# Side-chain substitutions in a minibinder for a STAS/SEC14 domain protein

The target is a STAS/SEC14 domain-containing protein from Pseudoalteromonas: MANSVVASLSYCAEENIVCATMRGKAQSIDVLNNANAIIEFANSYNAKAVLIDVREFEHAYAKDEFIDVCNKLAPLLGQLSIARVVSYQGFMHELVTQKVRELGVRVKNFDCQEQARNWLRPLSC

The starting design is a helical minibinder of 63 residues: MSEEERELARMIEEAAQALLETGDADEEYREVLEKAKRIGVRQLKAREAFGTAFFRHLREAQQ

Backbone model:
């Protein structure tokens, strides 16, 4: 049985940033479902900037599977700027981020929320 | 580049190669991050360098 993945979604009107928190160990389908949920939420606020805290989130699928996941994920995210707050030491966060960025998504990893928010703010105009 | 930074670079290359060849580099990756921490290199930068190395090796292997 796959572990459940918990997502928390909120909107910061002052910064026009959607904030999400992901936790747990995600299978490939969980990642795609979470992306769709984030996109729908961001669209409802006309927000193009998303901050995702993934410090307690793990990609729990194999190397070969991750490429397929990224190919499916990137088209879904292509209109957003995504800052990820990372502290997980596993290598999958970096591989996913680099592959998705290679596929055309504006995405970057950060050590803290303040740096992530600063990176996102220039896009609010 | 310091001798410690050259050692970190070697460890990054070896970890990326191991991941490509065996599909598992958890121990090697952890050692990279610990080395980076010990010598004052930001773990985020070491992480980025690892990913860059992995995809470079992957592209070379596909030729």
């Amino acid at each position: 049985m796959a572990n459940s993945v918990v997502a928390s979604l909120s909107y910061c009107a002052e910064e026009n940033i959607v904030c999400a928190t992901m936790r747990g160990k995600a299978q490939s389908i969980d990642v795609l479902n979470n992306a769709n949920a984030i996109i729908e939420f961001a669209n409802s606020y006309n927000a193009k900037a998303v901050l995702i805290d993934v410090r307690e989130f793990e990609h729990a699928y194999a190397k070969d599977e991750f490429i397929d996941v990224c190919n499916k994920l990137a088209p879904l995210l292509g209109q957003l700027s995504i800052a990820r707050v990372v502290s997980y030491q596993g290598f999958m966060h970096e591989l996913v981020t680099q592959k998705v960025r290679e596929l055309g998504v504006r995405v970057k990893n950060f050590d803290c929320q303040e740096q992530a928010r600063n990176w996102l703010r220039p896009l609010s105009c | 580049m310091s001798e410690e930074e050259r050692e970190l670079a070697r460890m990054i290359e070896e970890a990326a190669q191991a991941l490509l060849e065996t599909g598992d580099a958890d121990e090697e990756y952890r050692e990279v991050l610990e080395k980076a921490k010990r010598i004052g290199v930001r773990q985020l930068k070491a992480r980025e360098a690892f990913g860059t190395a992995f995809f470079r090796h992957l592209r070379e292997a596909q030729q």

The site combines a target loop, which includes Tyr88, Gln89 and Gly90, with a helical surface bearing Phe91, Glu94, Leu95, Gln98 and Lys99. Target Lys63 and Phe66 adjoin it. In what follows, residues numbered 63 or higher belong to the target, and lower numbers to the binder.

At the start, binder Leu19, Tyr29 and Phe50 gather around target Phe91, with Tyr29 also covering Gln89 and Gly90. On the binder's third helix, Arg47 lies against Glu94, Phe54 against Leu95, and Phe55 among Phe66, Leu95, Gln98 and Lys99. The backbones of Glu48 and Thr52 hydrogen-bond to Gln98.

All structures and changes in binding described here are predictions, not measurements. Each variant is built from and compared with the reference, the best design so far, which is initially the starting design.

## 1. L33V, E48D and F54Y

This variant is predicted to bind more weakly and is set aside. In the reference, Leu33 has no lasting contact with the target, Glu48 bonds to Gln98 through its backbone, and Phe54 rests on Leu95. The substitutions shorten the first two side chains and add a hydroxyl to the third. The variant cannot be placed reliably on the target, so contacts do not reveal which change matters.

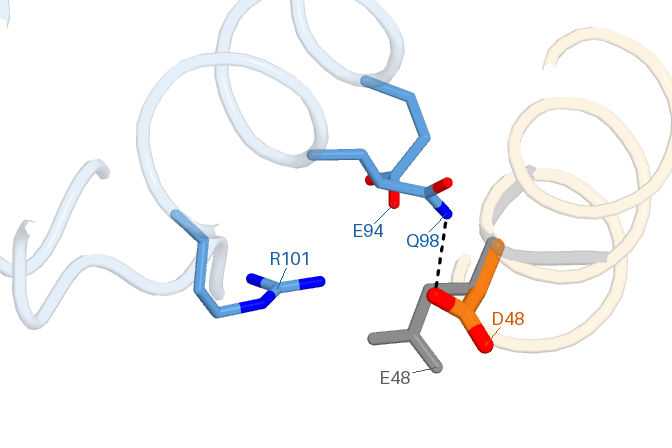
E48D near target Glu94, Gln98 and Arg101, with the old side chain gray, the new one orange and target residues blue. Throughout, dashed lines are the polar contacts of just the one model drawn; some don't hold up in repeat predictions, and the text doesn't count them.

## 2. L33N and F54I

The pair gives a large predicted loss, and the reference stands. Asparagine puts a polar amide in place of a leucine in the second helix, while isoleucine removes the ring that meets target Leu95. Either could disturb the binder's own packing, but no dependable model of the complex emerges to test this.

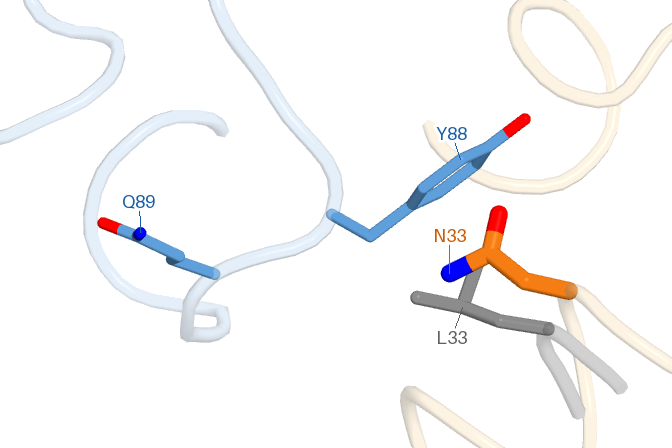
L33N beside target Tyr88 and Gln89.

## 3. F50Y, F54L and L58V

These substitutions are computed to be strongly unfavorable and are dropped. All lie on the third helix, where Phe50 meets target Phe91, Phe54 meets Leu95, and Leu58 grazes Ile67. Adding a hydroxyl and shrinking two side chains may spoil this nonpolar face, although the variant's position on the target is too uncertain to say.

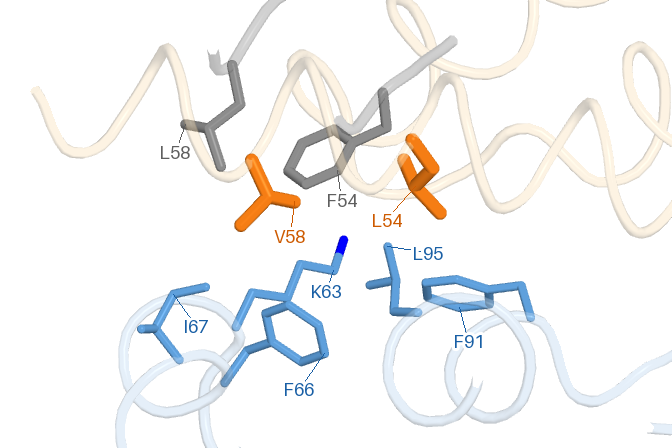
F54L and L58V facing target Lys63, Phe66, Ile67, Phe91 and Leu95.

## 4. R47L and H57K

The variant comes out far ahead in the prediction and becomes the reference. Arg47 lay against target Glu94; Leu47 keeps that contact and also reaches Tyr88 and Phe91. Binder Tyr29 gains a hydrogen bond to the Tyr88 backbone.

Arginine might seem the natural partner for a glutamate, but the surroundings are largely aromatic, and leucine can be buried there without the cost of stripping water from a charge. Position 57 makes no persistent target contact with either residue. R47L is thus the likelier cause, though it is not tested alone.

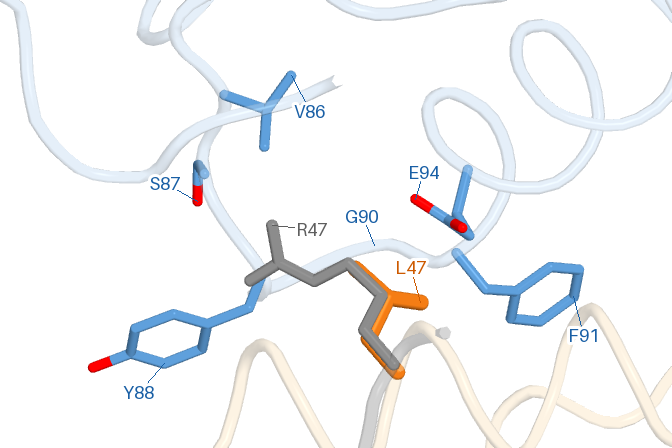
R47L among target Tyr88, Gly90, Phe91 and Glu94.

## 5. D26V and G51L

Predicted binding is severely impaired, and neither substitution is kept. Asp26 only brushes target Phe91, and Gly51 sits at the edge of contact with Leu95 and Gln98. Glycine lets a helix approach its partner closely, so a leucine here may hold the surfaces apart. Without a trustworthy bound structure, that remains conjecture.

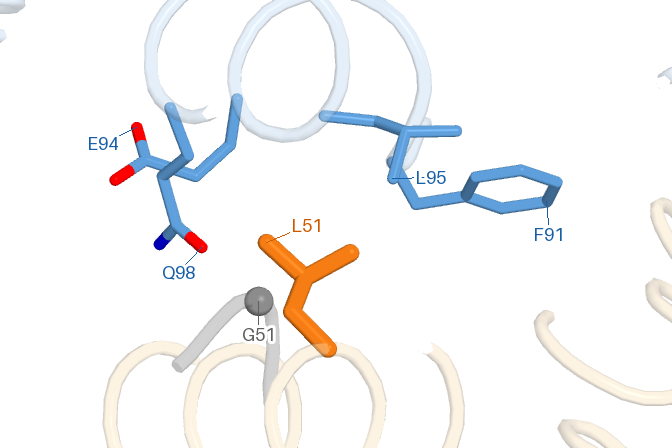
G51L opposite target Phe91, Glu94, Leu95 and Gln98.

## 6. L33I, R42K and F54Y

This combination is predicted to bind more tightly and is adopted as the reference. Ile33 draws back from target Tyr88, Lys42 gives up the salt bridge that Arg42 made with Asp111, and Tyr54 keeps Leu95 but leaves Phe66.

Elsewhere, binder Tyr29 gains a hydrogen bond to the Gly90 backbone, and Leu44 moves from Asp111 onto Tyr88, a better match for a nonpolar side chain. Gln43 loses its hydrogen bond to Tyr88, and Leu47 its contact with that residue. The gain may come from this reseating along the loop, since the substituted residues themselves add no contacts.

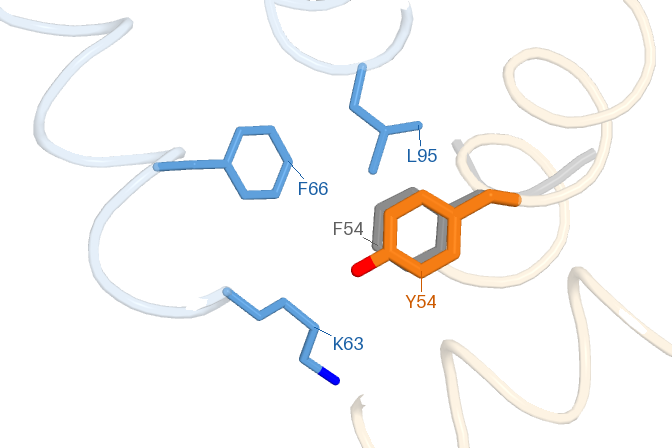
F54Y near target Lys63, Phe66 and Leu95.

## 7. Y29W and I33L

The result is a predicted loss, so Tyr29 and Ile33 stay. Tryptophan retains the hydrogen bond to the target Tyr88 backbone and the contact with Phe91, but loses the bond to Gly90 and the close fit against Tyr88 and Gly90. Leu33 returns to Tyr88, Ala25 reaches Phe91 and Phe50 reaches Leu95, without making up the difference. The larger ring may fit the loop poorly.

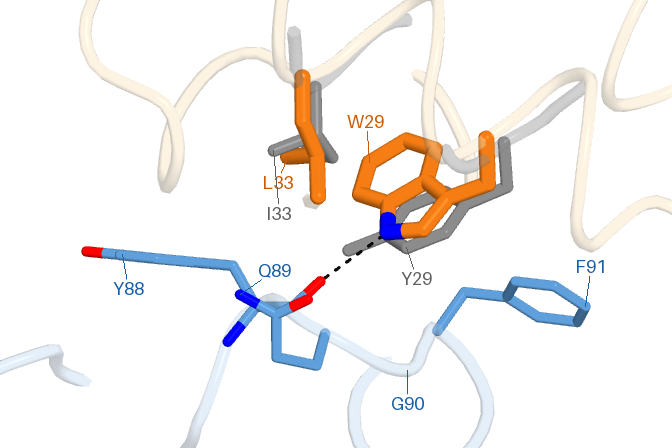
Y29W and I33L along the target segment from Tyr88 to Phe91.

## 8. I33M and Y54F

Predicted binding is essentially unchanged, and the reference is retained. Met33 skims target Tyr88 as isoleucine did, while Phe54 holds Leu95 and regains Phe66. The backbone hydrogen bond to target Lys63 passes from binder Leu19 to Gly23. The hydroxyl at position 54 appears dispensable, which argues against crediting F54Y alone for the gain in variant 6.

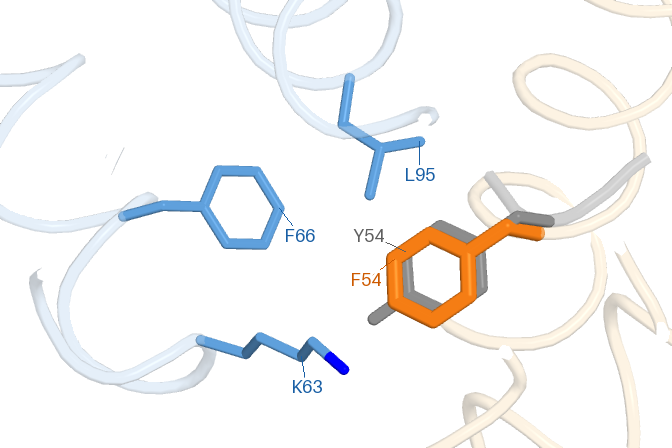
Y54F near target Lys63, Phe66 and Leu95.

## 9. L47S and F55H

The variant falls far behind in the prediction and is discarded. Ser47 touches target Tyr88 but abandons Phe91 and Glu94. His55 keeps Phe66 and Gln98 and hydrogen-bonds to the Leu95 backbone, but no longer nestles against Leu95 or Lys99. Binder Tyr29 loses its hydrogen bonds to the loop, and Glu48 comes close to the like charge of target Glu94. New contacts from Asp26 and Phe50 apparently cannot repay the loss of two hydrophobic side chains.

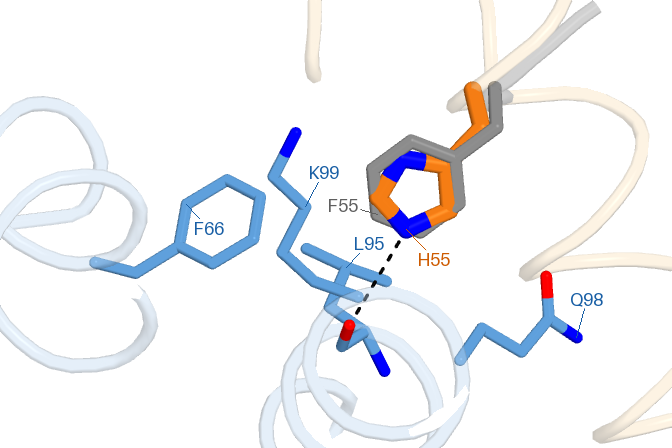
F55H among target Phe66, Leu95, Gln98 and Lys99.

## 10. A25W, Q43L and L47Q

Together these are computed to be unfavorable and are not carried forward. Trp25 reaches target Met92, while Leu43 gives up the contact of Gln43 with Tyr88. Gln47 hydrogen-bonds to the Ser87 backbone and lies against Gly90 and Phe91, leaving Glu94. Binder Val32, Ile33 and Ala46 now meet Phe91, but Leu19 loses it, and Tyr29 leaves Gly90. The interface seems to have shifted, with new contacts that are worth less than those they replace.

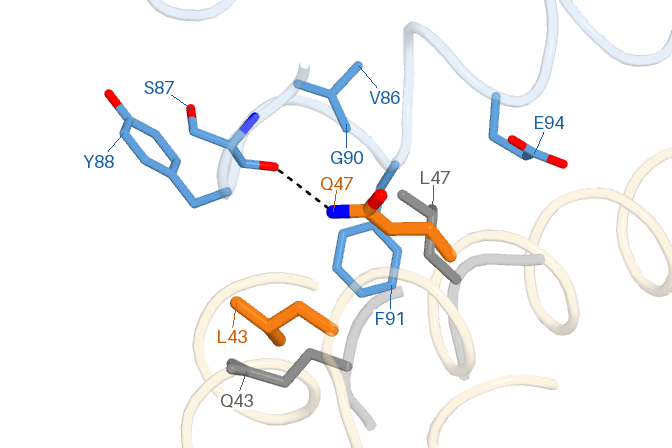
L47Q and Q43L near target Ser87, Tyr88, Gly90, Phe91 and Glu94.

## 11. I33M, L47M and T52D

This set is predicted to impair binding, leaving the reference in place. Met33 remains marginal at target Tyr88, and Met47 keeps Glu94 but loses Phe91. Asp52 preserves the backbone hydrogen bond to Gln98 and adds one from its side chain. The lost aromatic contact or the cost of partly burying a carboxylate could outweigh that bond; the variant does not distinguish them.

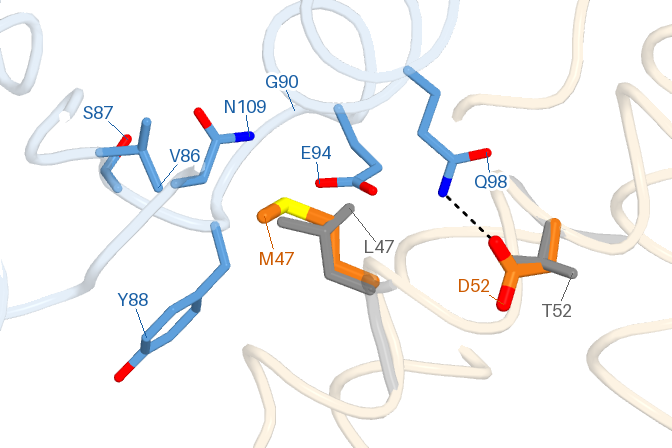
L47M and T52D near target Tyr88, Glu94 and Gln98.

## 12. L44V and F55L

Weaker binding is predicted, and both substitutions are rejected. Leu44 spanned target Tyr88 and Phe110, whereas the shorter valine holds neither. Leu55 keeps Phe66 and Gln98 but lets go of Leu95 and Lys99. A new hydrogen bond from Thr52 to Gln98 and a salt bridge from Arg59 to Glu102 do not compensate. Both replacements are nonpolar, suggesting that reach and shape matter as well as hydrophobicity.

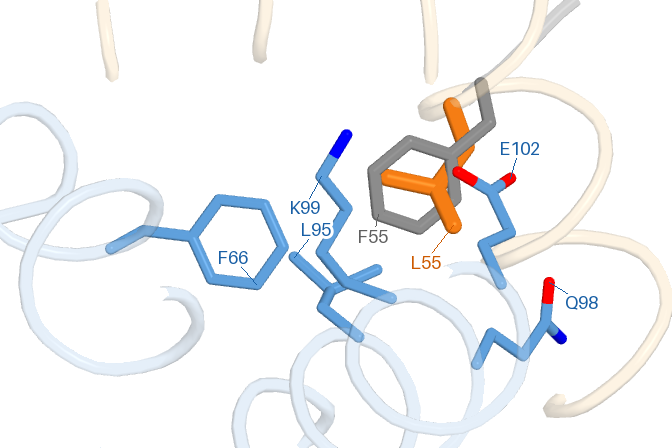
F55L near target Phe66, Leu95, Gln98, Lys99 and Glu102.

## 13. A18V, I33L and L47H

The predicted loss is large, and the reference holds. Position 18 stays off the interface, and Leu33 settles against target Tyr88. His47 meets Tyr88 and Glu94 and hydrogen-bonds to the Glu94 backbone, but loses Phe91. Thr52 gains a bond to Gln98, while Tyr29 loses its hold on Tyr88. As in variants 9 and 10, a polar residue at 47 accompanies a loosening of Tyr29, suggesting that these positions work together.

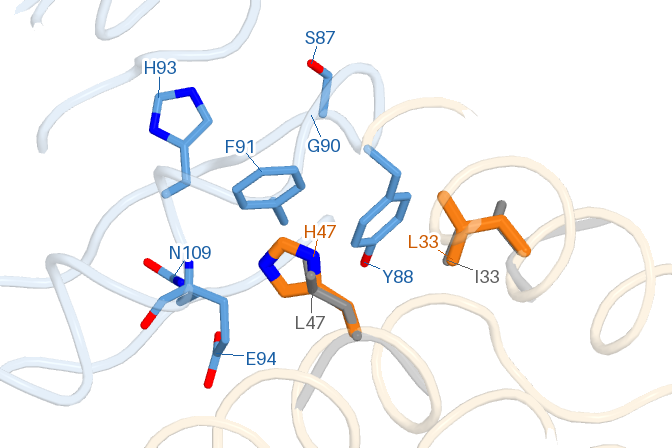
L47H and I33L near target Tyr88, Gly90, Phe91 and Glu94.

## 14. Y29F, Q43P and L47M

The variant comes out about level in the prediction and does not replace the reference. Phe29 still covers target Gly90 and Phe91, but leaves Tyr88 and has no hydroxyl to bond with the loop. Pro43 maintains the contact with Tyr88, and Met47 trades Phe91 for Val86 and Tyr88 while keeping Glu94. Either the Tyr29 hydrogen bonds contribute modestly or the new packing offsets them. Methionine at 47 can evidently be accommodated, so it need not be the cause of the loss in variant 11.

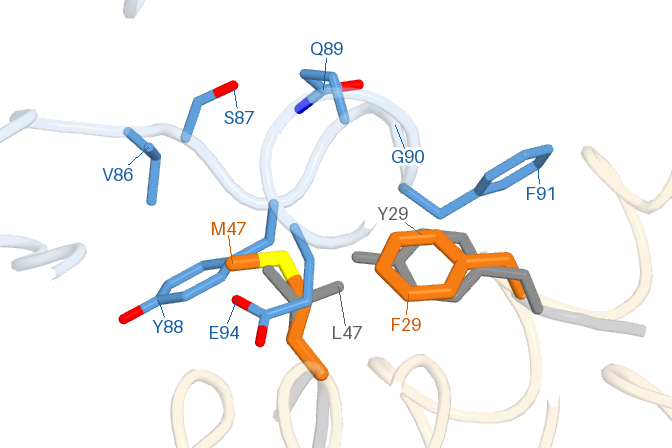
Y29F and L47M near target Val86, Tyr88, Gly90, Phe91 and Glu94.

## 15. L19K, E48Q and F50Y

Binding is predicted to be much weaker, and the variant is abandoned. Lys19 touches target Leu95 but loses the contact with Phe91 and the backbone hydrogen bond to Lys63. Gln48 reproduces the contacts of glutamate with Glu94 and Gln98, and Tyr50 keeps Phe91 while adding Leu95. A positive charge in a nonpolar cluster, near the target's own Lys63, is a plausible cause. The added hydroxyl may also contribute, since F50Y appears in variant 3 as well.

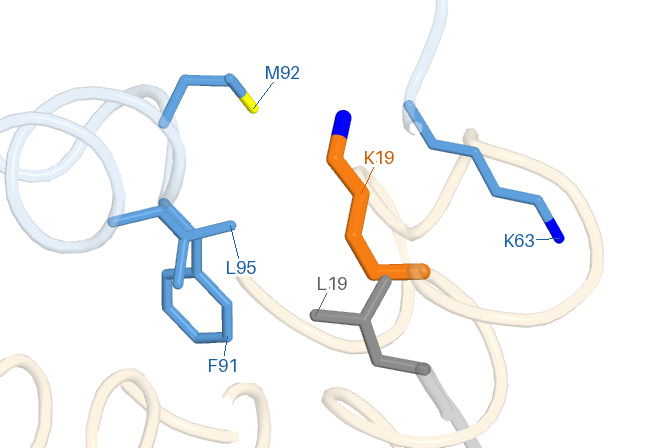
L19K near target Lys63, Phe91, Met92 and Leu95.

## 16. D26E and Y29Q

This pair comes out behind in the prediction and is not retained. Glu26 loses the faint contact of aspartate with target Phe91. Gln29 touches Phe91 but neither covers nor hydrogen-bonds to Tyr88 and Gly90. Binder Val32 and Ile33 move onto Phe91 and Leu47 onto Gly90, as Leu19 leaves Phe91 and Leu44 leaves Tyr88. Beside variant 14, this suggests that the ring at position 29 matters more than its polar group.

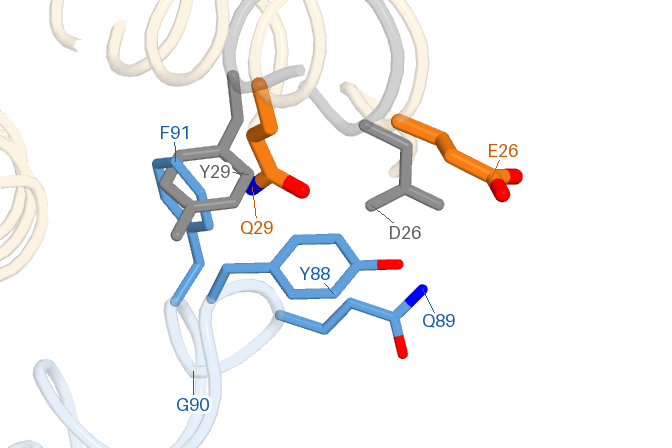
Y29Q and D26E along the target segment from Tyr88 to Phe91.

## 17. A25E, Y29K and F55A

The combination is computed to be highly unfavorable, and the reference is kept. It removes the ring against the target loop and the ring between Phe66 and Leu95, and introduces charges near Phe91. No credible binding arrangement is found. The individual effects are unknown, but losing aromatic anchors at both ends of the site could account for the result.

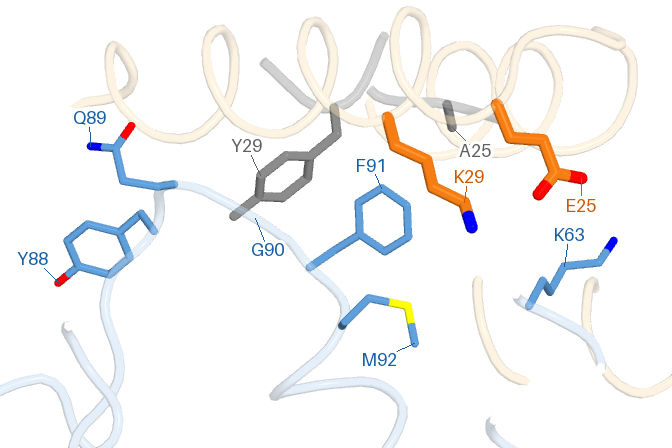
Y29K and A25E, laid onto the reference's pose, near target Tyr88, Gly90, Phe91 and Met92.

## 18. Q43E and E48M

The prediction shows no appreciable change, so the reference remains. Glu43 lies against target Tyr88 as glutamine did. Met48 keeps the contact with Glu94 and the hydrogen bond to Gln98, which uses the binder's backbone and needs no particular side chain. Leu47 takes over from Leu44 at Tyr88, Leu44 moves to Asp111, and Tyr29 loses its bond to Gly90. These changes appear to be small or to cancel.

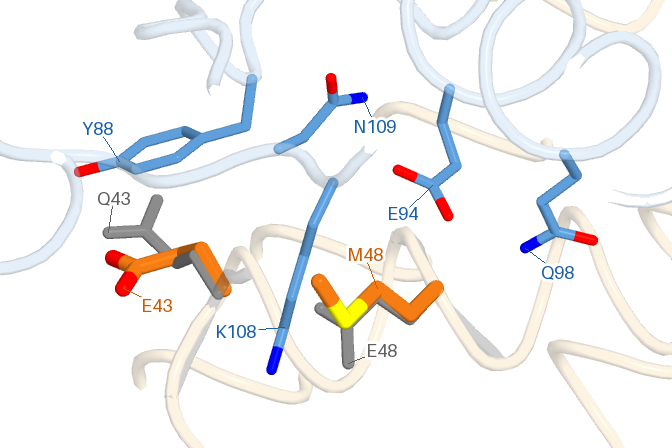
E48M and Q43E near target Tyr88, Glu94 and Gln98.

## The final design and what the target favors

The best design is variant 6, which carries L33I, R42K, R47L, F54Y and H57K. It is predicted to bind far more tightly than the starting design, and its interface is modelled with confidence.

Its sequence is: MSEEERELARMIEEAAQALLETGDADEEYREVIEKAKRIGVKQLKALEAFGTAYFRKLREAQQ

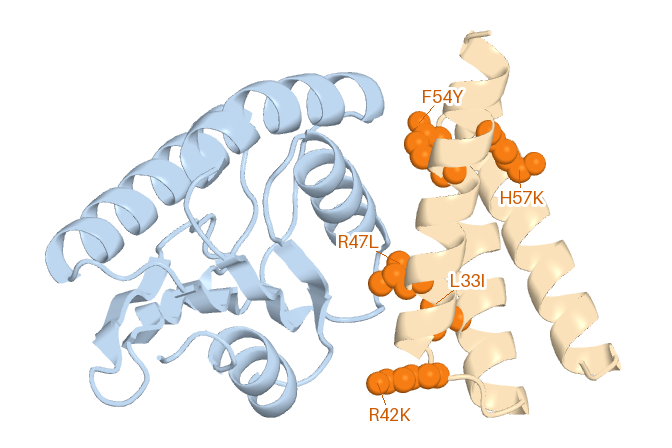
The final complex, with the target pale blue, the binder pale orange and the side chains that differ from the start as orange spheres.

The predictions favor a largely nonpolar binder face around target Tyr88, Phe91 and Leu95, although the preferences at single positions are inferred from combined substitutions. Position 47 is best served by leucine, with methionine tolerated in one setting. Leu19 and Phe50 help enclose Phe91, and Leu44 reaches Tyr88 and Phe110. Position 29 favors a six-membered aromatic ring, either tyrosine, which also bonds to the loop backbone, or phenylalanine. At the other end of the site, position 54 accepts either of these rings against Leu95, and position 55 favors phenylalanine, which spans Phe66, Leu95, Gln98 and Lys99.

The backbone at positions 48 and 52 should stay within hydrogen-bonding distance of Gln98, which probably calls for keeping Gly51 small. Positions 43 and 48 appear more permissive, and the salt bridge from position 42 appears dispensable. The predictions disfavor polar or charged residues at 19 and 47, smaller side chains at 44, 54 and 55, and tryptophan or a nonaromatic residue at 29. At this site, a new hydrogen bond or salt bridge is not expected to make up for lost hydrophobic packing.